# Mutating an antibody Fv against ribonuclease P protein

The target is the ribonuclease P protein component of Thermacetogenium phaeum.

Target sequence: MLRKELRLRKNADFKNVYENGRSVAGRYVSIYYIKRGDQKGTRIGIVAGKKVGGAVTRNRVKRVLREILSHYQDLLCEEHDIVVVARKRLLTAEFHKISADVGNILKGCGLLKGM

Starting Fv, numbered sequentially along each chain: VH: EVQLVQSGAEVKKPGASVKVSCKASGYTSEISFTYWVRQAPGQGLEWIGEIFELEGETNFNEKFKSRATLTVDTSTSTAYLELSSLRSEDTAVYYCARLYRQTYWGQGTLVTVSS VL: DIQMTQSPSSLSASVGDRVTITCKASQNVSFYLAWFQQKPGKAPKGLIRSASILNSGVPSRFSGSGSGTDFTLTISSLQPEDFATYYCQQYYDDPLTFGQGTKVEIK

The two are predicted to dock like this:
Amino acid sequence: MLRKELRLRKNADFKNVYENGRSVAGRYVSIYYIKRGDQKGTRIGIVAGKKVGGAVTRNRVKRVLREILSHYQDLLCEEHDIVVVARKRLLTAEFHKISADVGNILKGCGLLKGM
Amino acid sequence: EVQLVQSGAEVKKPGASVKVSCKASGYTSEISFTYWVRQAPGQGLEWIGEIFELEGETNFNEKFKSRATLTVDTSTSTAYLELSSLRSEDTAVYYCARLYRQTYWGQGTLVTVSS
Amino acid sequence: DIQMTQSPSSLSASVGDRVTITCKASQNVSFYLAWFQQKPGKAPKGLIRSASILNSGVPSRFSGSGSGTDFTLTISSLQPEDFATYYCQQYYDDPLTFGQGTKVEIK
Repeated sequence: MLRKELRLRKNADFKNVYENGRSVAGRYVSIYYIKRGDQKGTRIGIVAGKKVGGAVTRNRVKRVLREILSHYQDLLCEEHDIVVVARKRLLTAEFHKISADVGNILKGCGLLKGM
Repeated sequence: EVQLVQSGAEVKKPGASVKVSCKASGYTSEISFTYWVRQAPGQGLEWIGEIFELEGETNFNEKFKSRATLTVDTSTSTAYLELSSLRSEDTAVYYCARLYRQTYWGQGTLVTVSS
Repeated sequence: DIQMTQSPSSLSASVGDRVTITCKASQNVSFYLAWFQQKPGKAPKGLIRSASILNSGVPSRFSGSGSGTDFTLTISSLQPEDFATYYCQQYYDDPLTFGQGTKVEIK
């Protein structure tokens, strides 16, 4: 599971990513990101809006995304804040397709070390 | 391009409640915050609280937490502030503001609380 | 709560003047500071976000600087439409707080 110290929590930090960051839409997620330049580790936020469903469904979606992101947590470039927003289409997708979508975006944005 | 239109002025007696609406039009984003701020006559700006529209999460200034309720109707793009147990010192212009890349403000709603 | 203190509380200036307004936070707010302009009878208008980033549609004569606890809004050449009250606001921690305002008046 995604480590707690790597989780983006403060509303100000989410607002910063939204106001000043870049975004890429995938098939199952949209990813927003910004480089902080503070020489500290990358943090990850996960968002599932009301369009995705009720509280139970949203928590399940967040759990799926945390599991996927846990595979990348040691591979991410440092000094970033990253917000992963679930799209409604995620609800009907197989895990490996969601995982591939996340990975392709992270690679395409230059967010993976050595890539 | 984003416009926020608030409900009209209100006159209330002490102890009553008021519900102010704030309808957004123009382009809207999945990631947005709605703030509520008030300004007493001749005074500065005071933050009441905010709601993260996508998830419905709220944060309040502790001063208002026991009396304020923030809601959003996503089907009409309308945010609401309800303030209960009104006192004369609650007389102010109440503004909504919405974060979408930058902050946009409604025109304000004068709430007058008098005996 | 994080207190925001603006200086000066008011100033008189002429068209073409360079105007500097300062804002001090009681605690470190990083760069999470915004500047707003408010004209009498009107809603506030956002000028600057993240201490130094100019909002869309705001004239380039406005600039912001600073981080941590000390911040500055500068108007490089004051125009007639710039006579207003200016507020700083921190959005680092709840409750979000505003400075007391700086009124810029015609000399």

All structures and binding outcomes here come from computational prediction, not from measurement.

## Candidate 1

What does VH L99W with VL Y32K do?

Prediction: Computed binding drops sharply, and no reliable pose emerges. In the parent, VH Leu99 touches target Tyr18 and Glu19, while VL Tyr32 lies against target Ala12, Asp13 and Asn16, hydrogen-bonding to Asp13. Either mutation could be responsible.

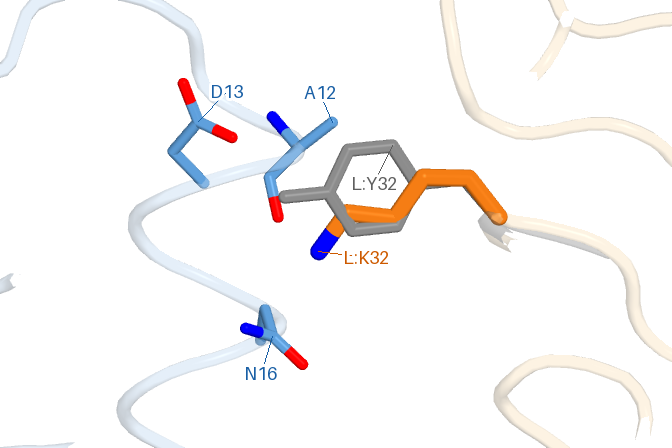
VL Y32K laid onto the parent's pose (old side chain gray, new orange), with target Ala12, Asp13 and Asn16 in blue. Each close-up shows one of several predicted models, with close polar atoms joined by dashes; the text follows the consensus of the predictions, so the two can differ.

## Candidate 2

How does VH F33W with VL Y92N fare?

Prediction: It ranks higher and becomes the parent. VH Phe33 touched only target Lys15; the larger tryptophan also reaches Phe14 and Tyr18, plausibly burying more surface. VL Asn92 hydrogen-bonds to target Lys10, as the tyrosine's backbone did. Neither mutation is tested alone.

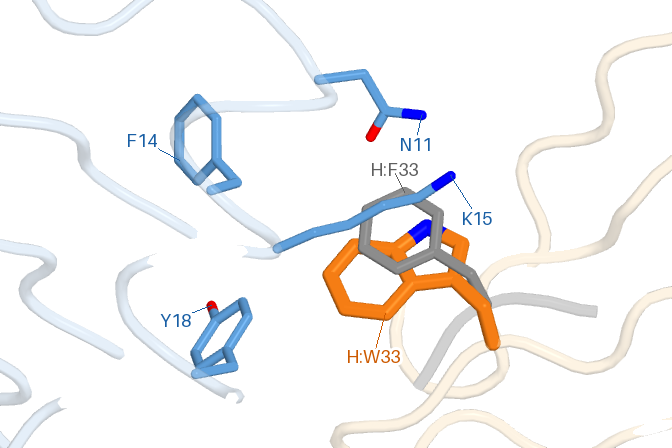
VH F33W beside target Asn11, Phe14, Lys15 and Tyr18.

## Candidate 3

What follows from VH E50Y with VL F31R/Y32L/Y91V?

Prediction: Predicted binding is much weaker, with no dependable pose. VH Glu50 had paired with target Lys15 and hydrogen-bonded to Asn11, so removing its charge may hurt, as may losing the VL rings against target Asn16.

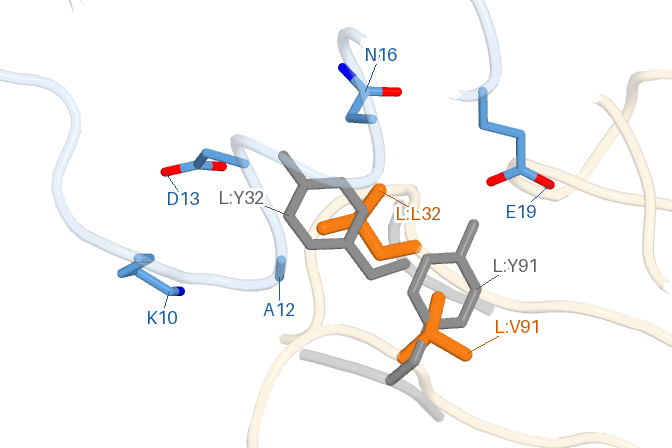
VL Y32L/Y91V with target Lys10, Ala12, Asp13, Asn16 and Glu19.

## Candidate 4

Where does VH W33E/L54W/R101K rank?

Prediction: Far below the parent. VH Glu33 gains a salt bridge to target Lys15 but gives up the tryptophan's broad packing. VH Trp54 loses the backbone hydrogen bond to target Lys50, and VH Lys101 the bond to target Tyr18. The new charge pair apparently cannot compensate.

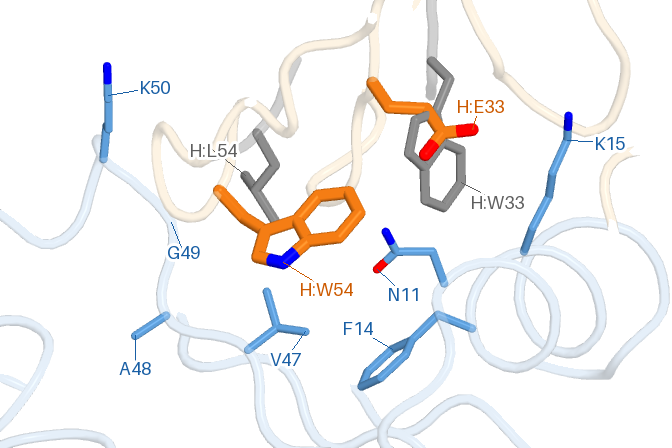
VH W33E/L54W near target Phe14, Lys15, Val47 and Lys50.

## Candidate 5

Does VH Y35L with VL Y32A/Y91W help or hurt?

Prediction: The set is predicted to be strongly deleterious. VL Trp91 settles against target Ala12 and Lys15, but VH Leu35 and VL Ala32 lose steady contact. Shorter and lacking hydroxyls, they cannot reproduce the tyrosines' hydrogen bonds to target Lys15 and Asp13.

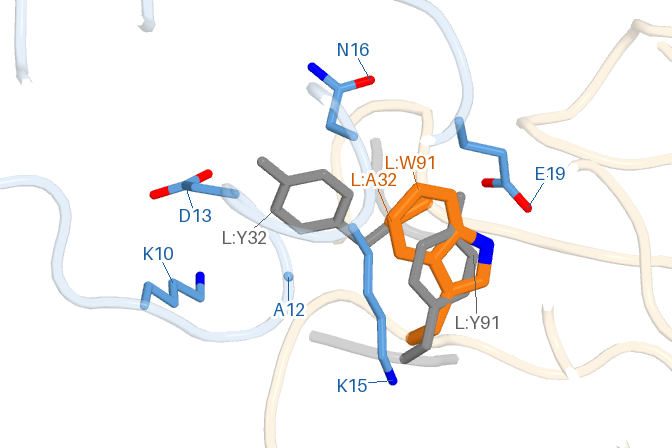
VL Y32A/Y91W with target Ala12, Asp13, Lys15 and Asn16.

## Candidate 6

What is the effect of VH I31F/L54I/E57T?

Prediction: Computed binding goes up, making this the parent. VH Phe31 still contacts target Tyr18 and Tyr32, drops Val85 and adds a backbone hydrogen bond to Tyr18. A ring may suit these aromatic neighbours, though its contribution is not isolated. VH Ile54 keeps the leucine's contacts, and VH position 57 has no lasting contact either way.

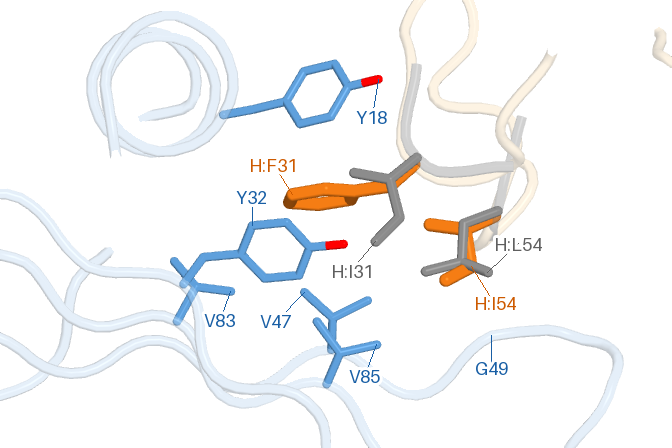
VH I31F/L54I near target Tyr18, Tyr32, Val47 and Gly49.

## Candidate 7

How does VL Y32K/N92S compare?

Prediction: It ranks far lower and adopts a different pose. VL Lys32 meets target Gly110 instead of Ala12, Asp13 and Asn16, and VL Ser92 loses the hydrogen bond to target Lys10. The original pair may help orient the Fv.

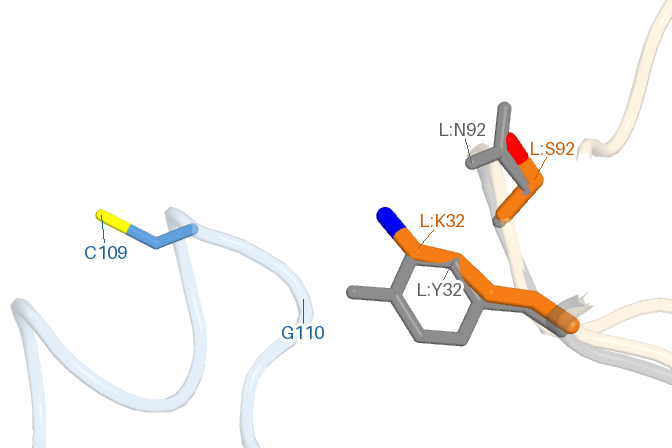
VL Y32K/N92S near target Cys109 and Gly110, with the parent laid onto the new pose.

## Candidate 8

What about VH Y100F with VL Y32I?

Prediction: Predicted binding is far weaker. VH Phe100 only grazes target Tyr18, where the tyrosine rested. VL Ile32 loses the hydrogen bond to target Asp13 and scarcely reaches Ala12, suggesting that hydrophobic bulk alone is insufficient here.

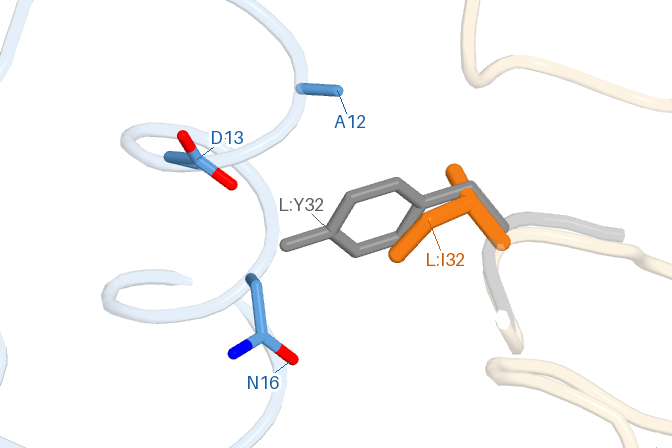
VL Y32I beside target Ala12, Asp13 and Asn16.

## Candidate 9

What happens with VH F52I and VL Y91R/L96R?

Prediction: Computed binding falls steeply, and the pose shifts. Both arginines pair with target Glu19, but VL Arg96 also approaches target Lys15, which probably repels it. VH Ile52 loses the phenylalanine's contact with target Val47.

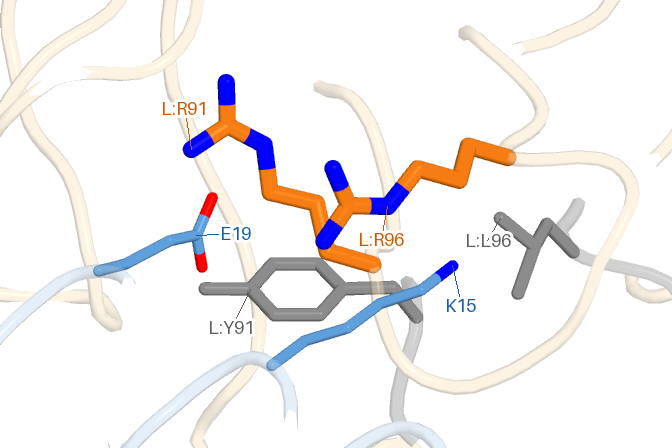
VL Y91R/L96R with target Lys15 and Glu19.

## Candidate 10

How does VH W33F/I54L/T57E with VL N92D perform?

Prediction: It ranks lower. VL Asp92 turns a hydrogen bond with target Lys10 into a salt bridge, but VH Phe33 cannot hold the tryptophan's contacts with target Phe14 and Tyr18. Contacts at VH positions 54 and 57 are unchanged, so the smaller ring is a plausible cause.

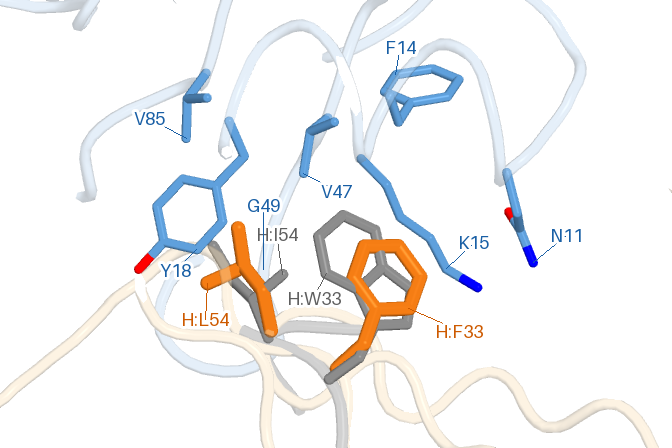
VH W33F/I54L near target Phe14, Lys15, Tyr18 and Val47.

## Candidate 11

What does VH S32K/E55R/G56S/L99G change?

Prediction: These mutations are predicted to be highly deleterious. VH Arg55 loses the glutamate's salt bridge to target Lys62 and hydrogen bond to the Ala48 backbone; positive charge likely suits this basic patch poorly. VH Gly99 gives up packing against target Lys15 and Glu19, although VH Ser56 gains a hydrogen bond to target Lys50.

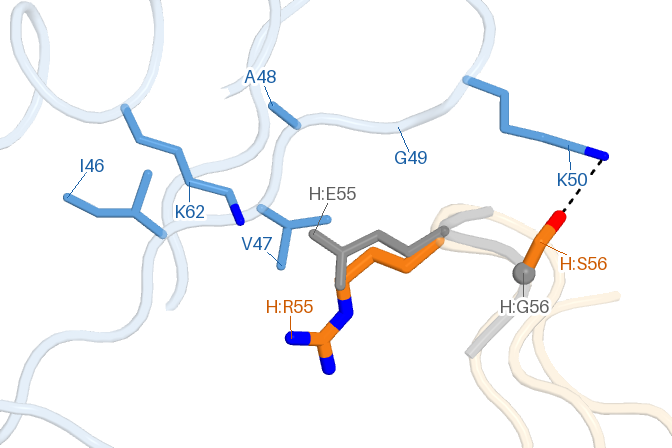
VH E55R/G56S with target Val47, Ala48, Lys50 and Lys62.

## Candidate 12

Where does VH F31Y/R101F with VL S50E/Y91K land?

Prediction: Much lower than the parent. VL Lys91 forms a salt bridge with target Glu19, and VL Glu50 adds a hydrogen bond to target Asn16. Losses may outweigh these: VH Tyr31 lacks the backbone bond to target Tyr18, and the unmutated VH Tyr35 releases target Lys15.

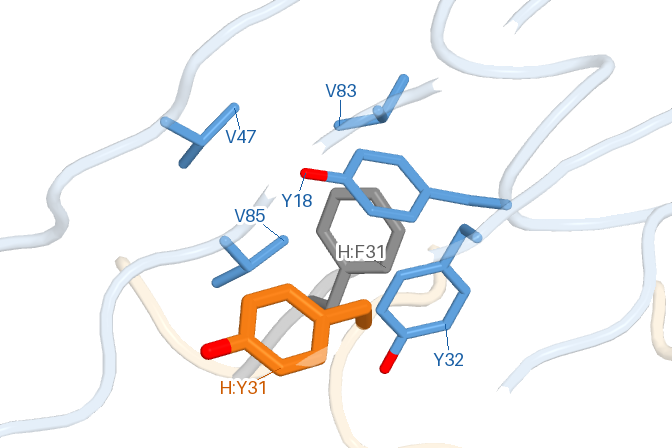
VH F31Y among target Tyr18, Tyr32, Val83 and Val85.

## Candidate 13

What comes of VH E30I/Y35T with VL Y91E/L96I?

Prediction: Computed binding goes down greatly, leaving the pose uncertain. The mutations remove the charge pairing VH Glu30 with target Lys51 and the VH Tyr35 ring against target Lys15. VL Glu91 might also repel target Glu19, the tyrosine's former hydrogen-bond partner.

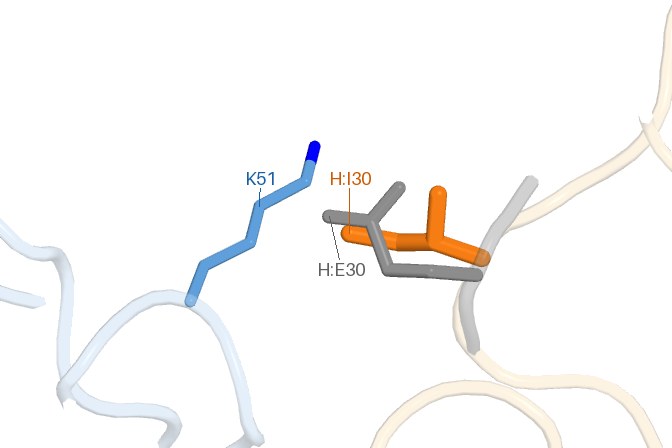
VH E30I laid onto the parent's pose, beside target Lys51.

## Candidate 14

How does VH E30D/E53V/N59Q/Y100N fare?

Prediction: Predicted binding is stronger, and this becomes the parent. VH Asp30 preserves the salt bridge to target Lys51, while VH Asn100 replaces packing against target Tyr18 with a hydrogen bond. VH positions 53 and 59 make little or no contact. Since VH Phe31 loses its backbone bond to target Tyr18, the contacts do not clearly explain the gain.

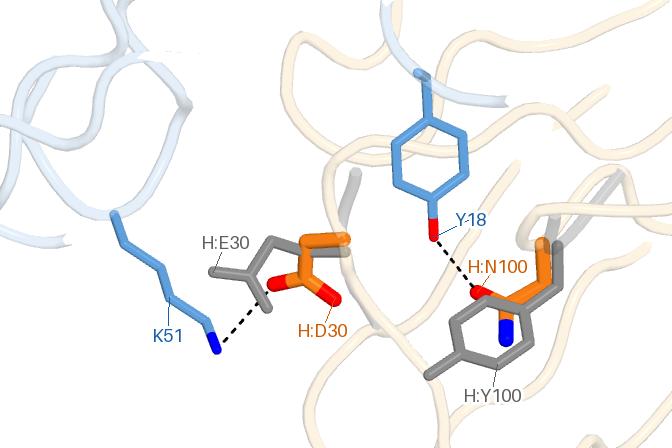
VH E30D/Y100N with target Tyr18 and Lys51.

## Candidate 15

What does VH F31M with VL F31Y/Y32R/L96N do?

Prediction: It ranks far lower. VL Arg32 pairs with target Asp13 but sits near Lys10 and Arg43, where repulsion may offset that attraction. VL Tyr31 loses the phenylalanine's contact with target Asn16, and VH Met31 keeps target Tyr18 but misses target Tyr32.

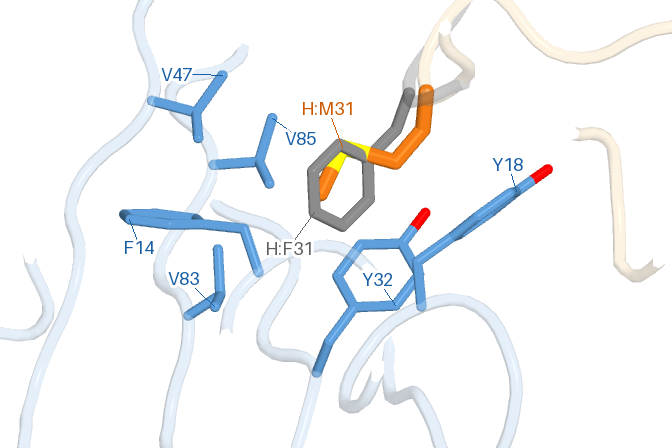
VH F31M among target Tyr18, Tyr32, Val83 and Val85.

## What this target wants

Candidate 14 is the best overall, ranking far above the start. It carries VH E30D/I31F/F33W/E53V/L54I/E57T/N59Q/Y100N and VL Y92N.

Final sequence: VH: EVQLVQSGAEVKKPGASVKVSCKASGYTSDFSWTYWVRQAPGQGLEWIGEIFVIEGTTQFNEKFKSRATLTVDTSTSTAYLELSSLRSEDTAVYYCARLNRQTYWGQGTLVTVSS VL: DIQMTQSPSSLSASVGDRVTITCKASQNVSFYLAWFQQKPGKAPKGLIRSASILNSGVPSRFSGSGSGTDFTLTISSLQPEDFATYYCQQYNDDPLTFGQGTKVEIK

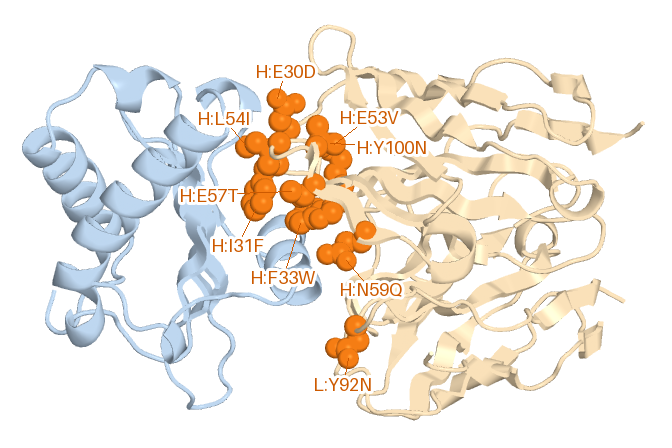
The final complex, with the target pale blue, the binder pale orange and side chains that differ from the start as orange spheres.

Because mutations always came in groups, preferences at single positions are inferences. The predictions favor aromatic side chains along the target helix from Asn11 to Asn20: VH Phe31, VH Trp33, VH Tyr35 and VL Tyr32. Every candidate replacing either tyrosine ranks far lower.

They also favor acids at VH positions 30, 50 and 55, facing target Lys51, Lys15 and Lys62 respectively. Hydrophobic VH Phe52 and Ile54 cover target Val47, and VH Leu99 lies against target Lys15 and Glu19. Asparagines at VH 100 and VL 92 supply hydrogen bonds to target Tyr18 and Lys10.

The predictions disfavor positive charge near the target's lysines, stripping rings from VH 33, VH 35 or VL 32, and trading established packing for a new salt bridge.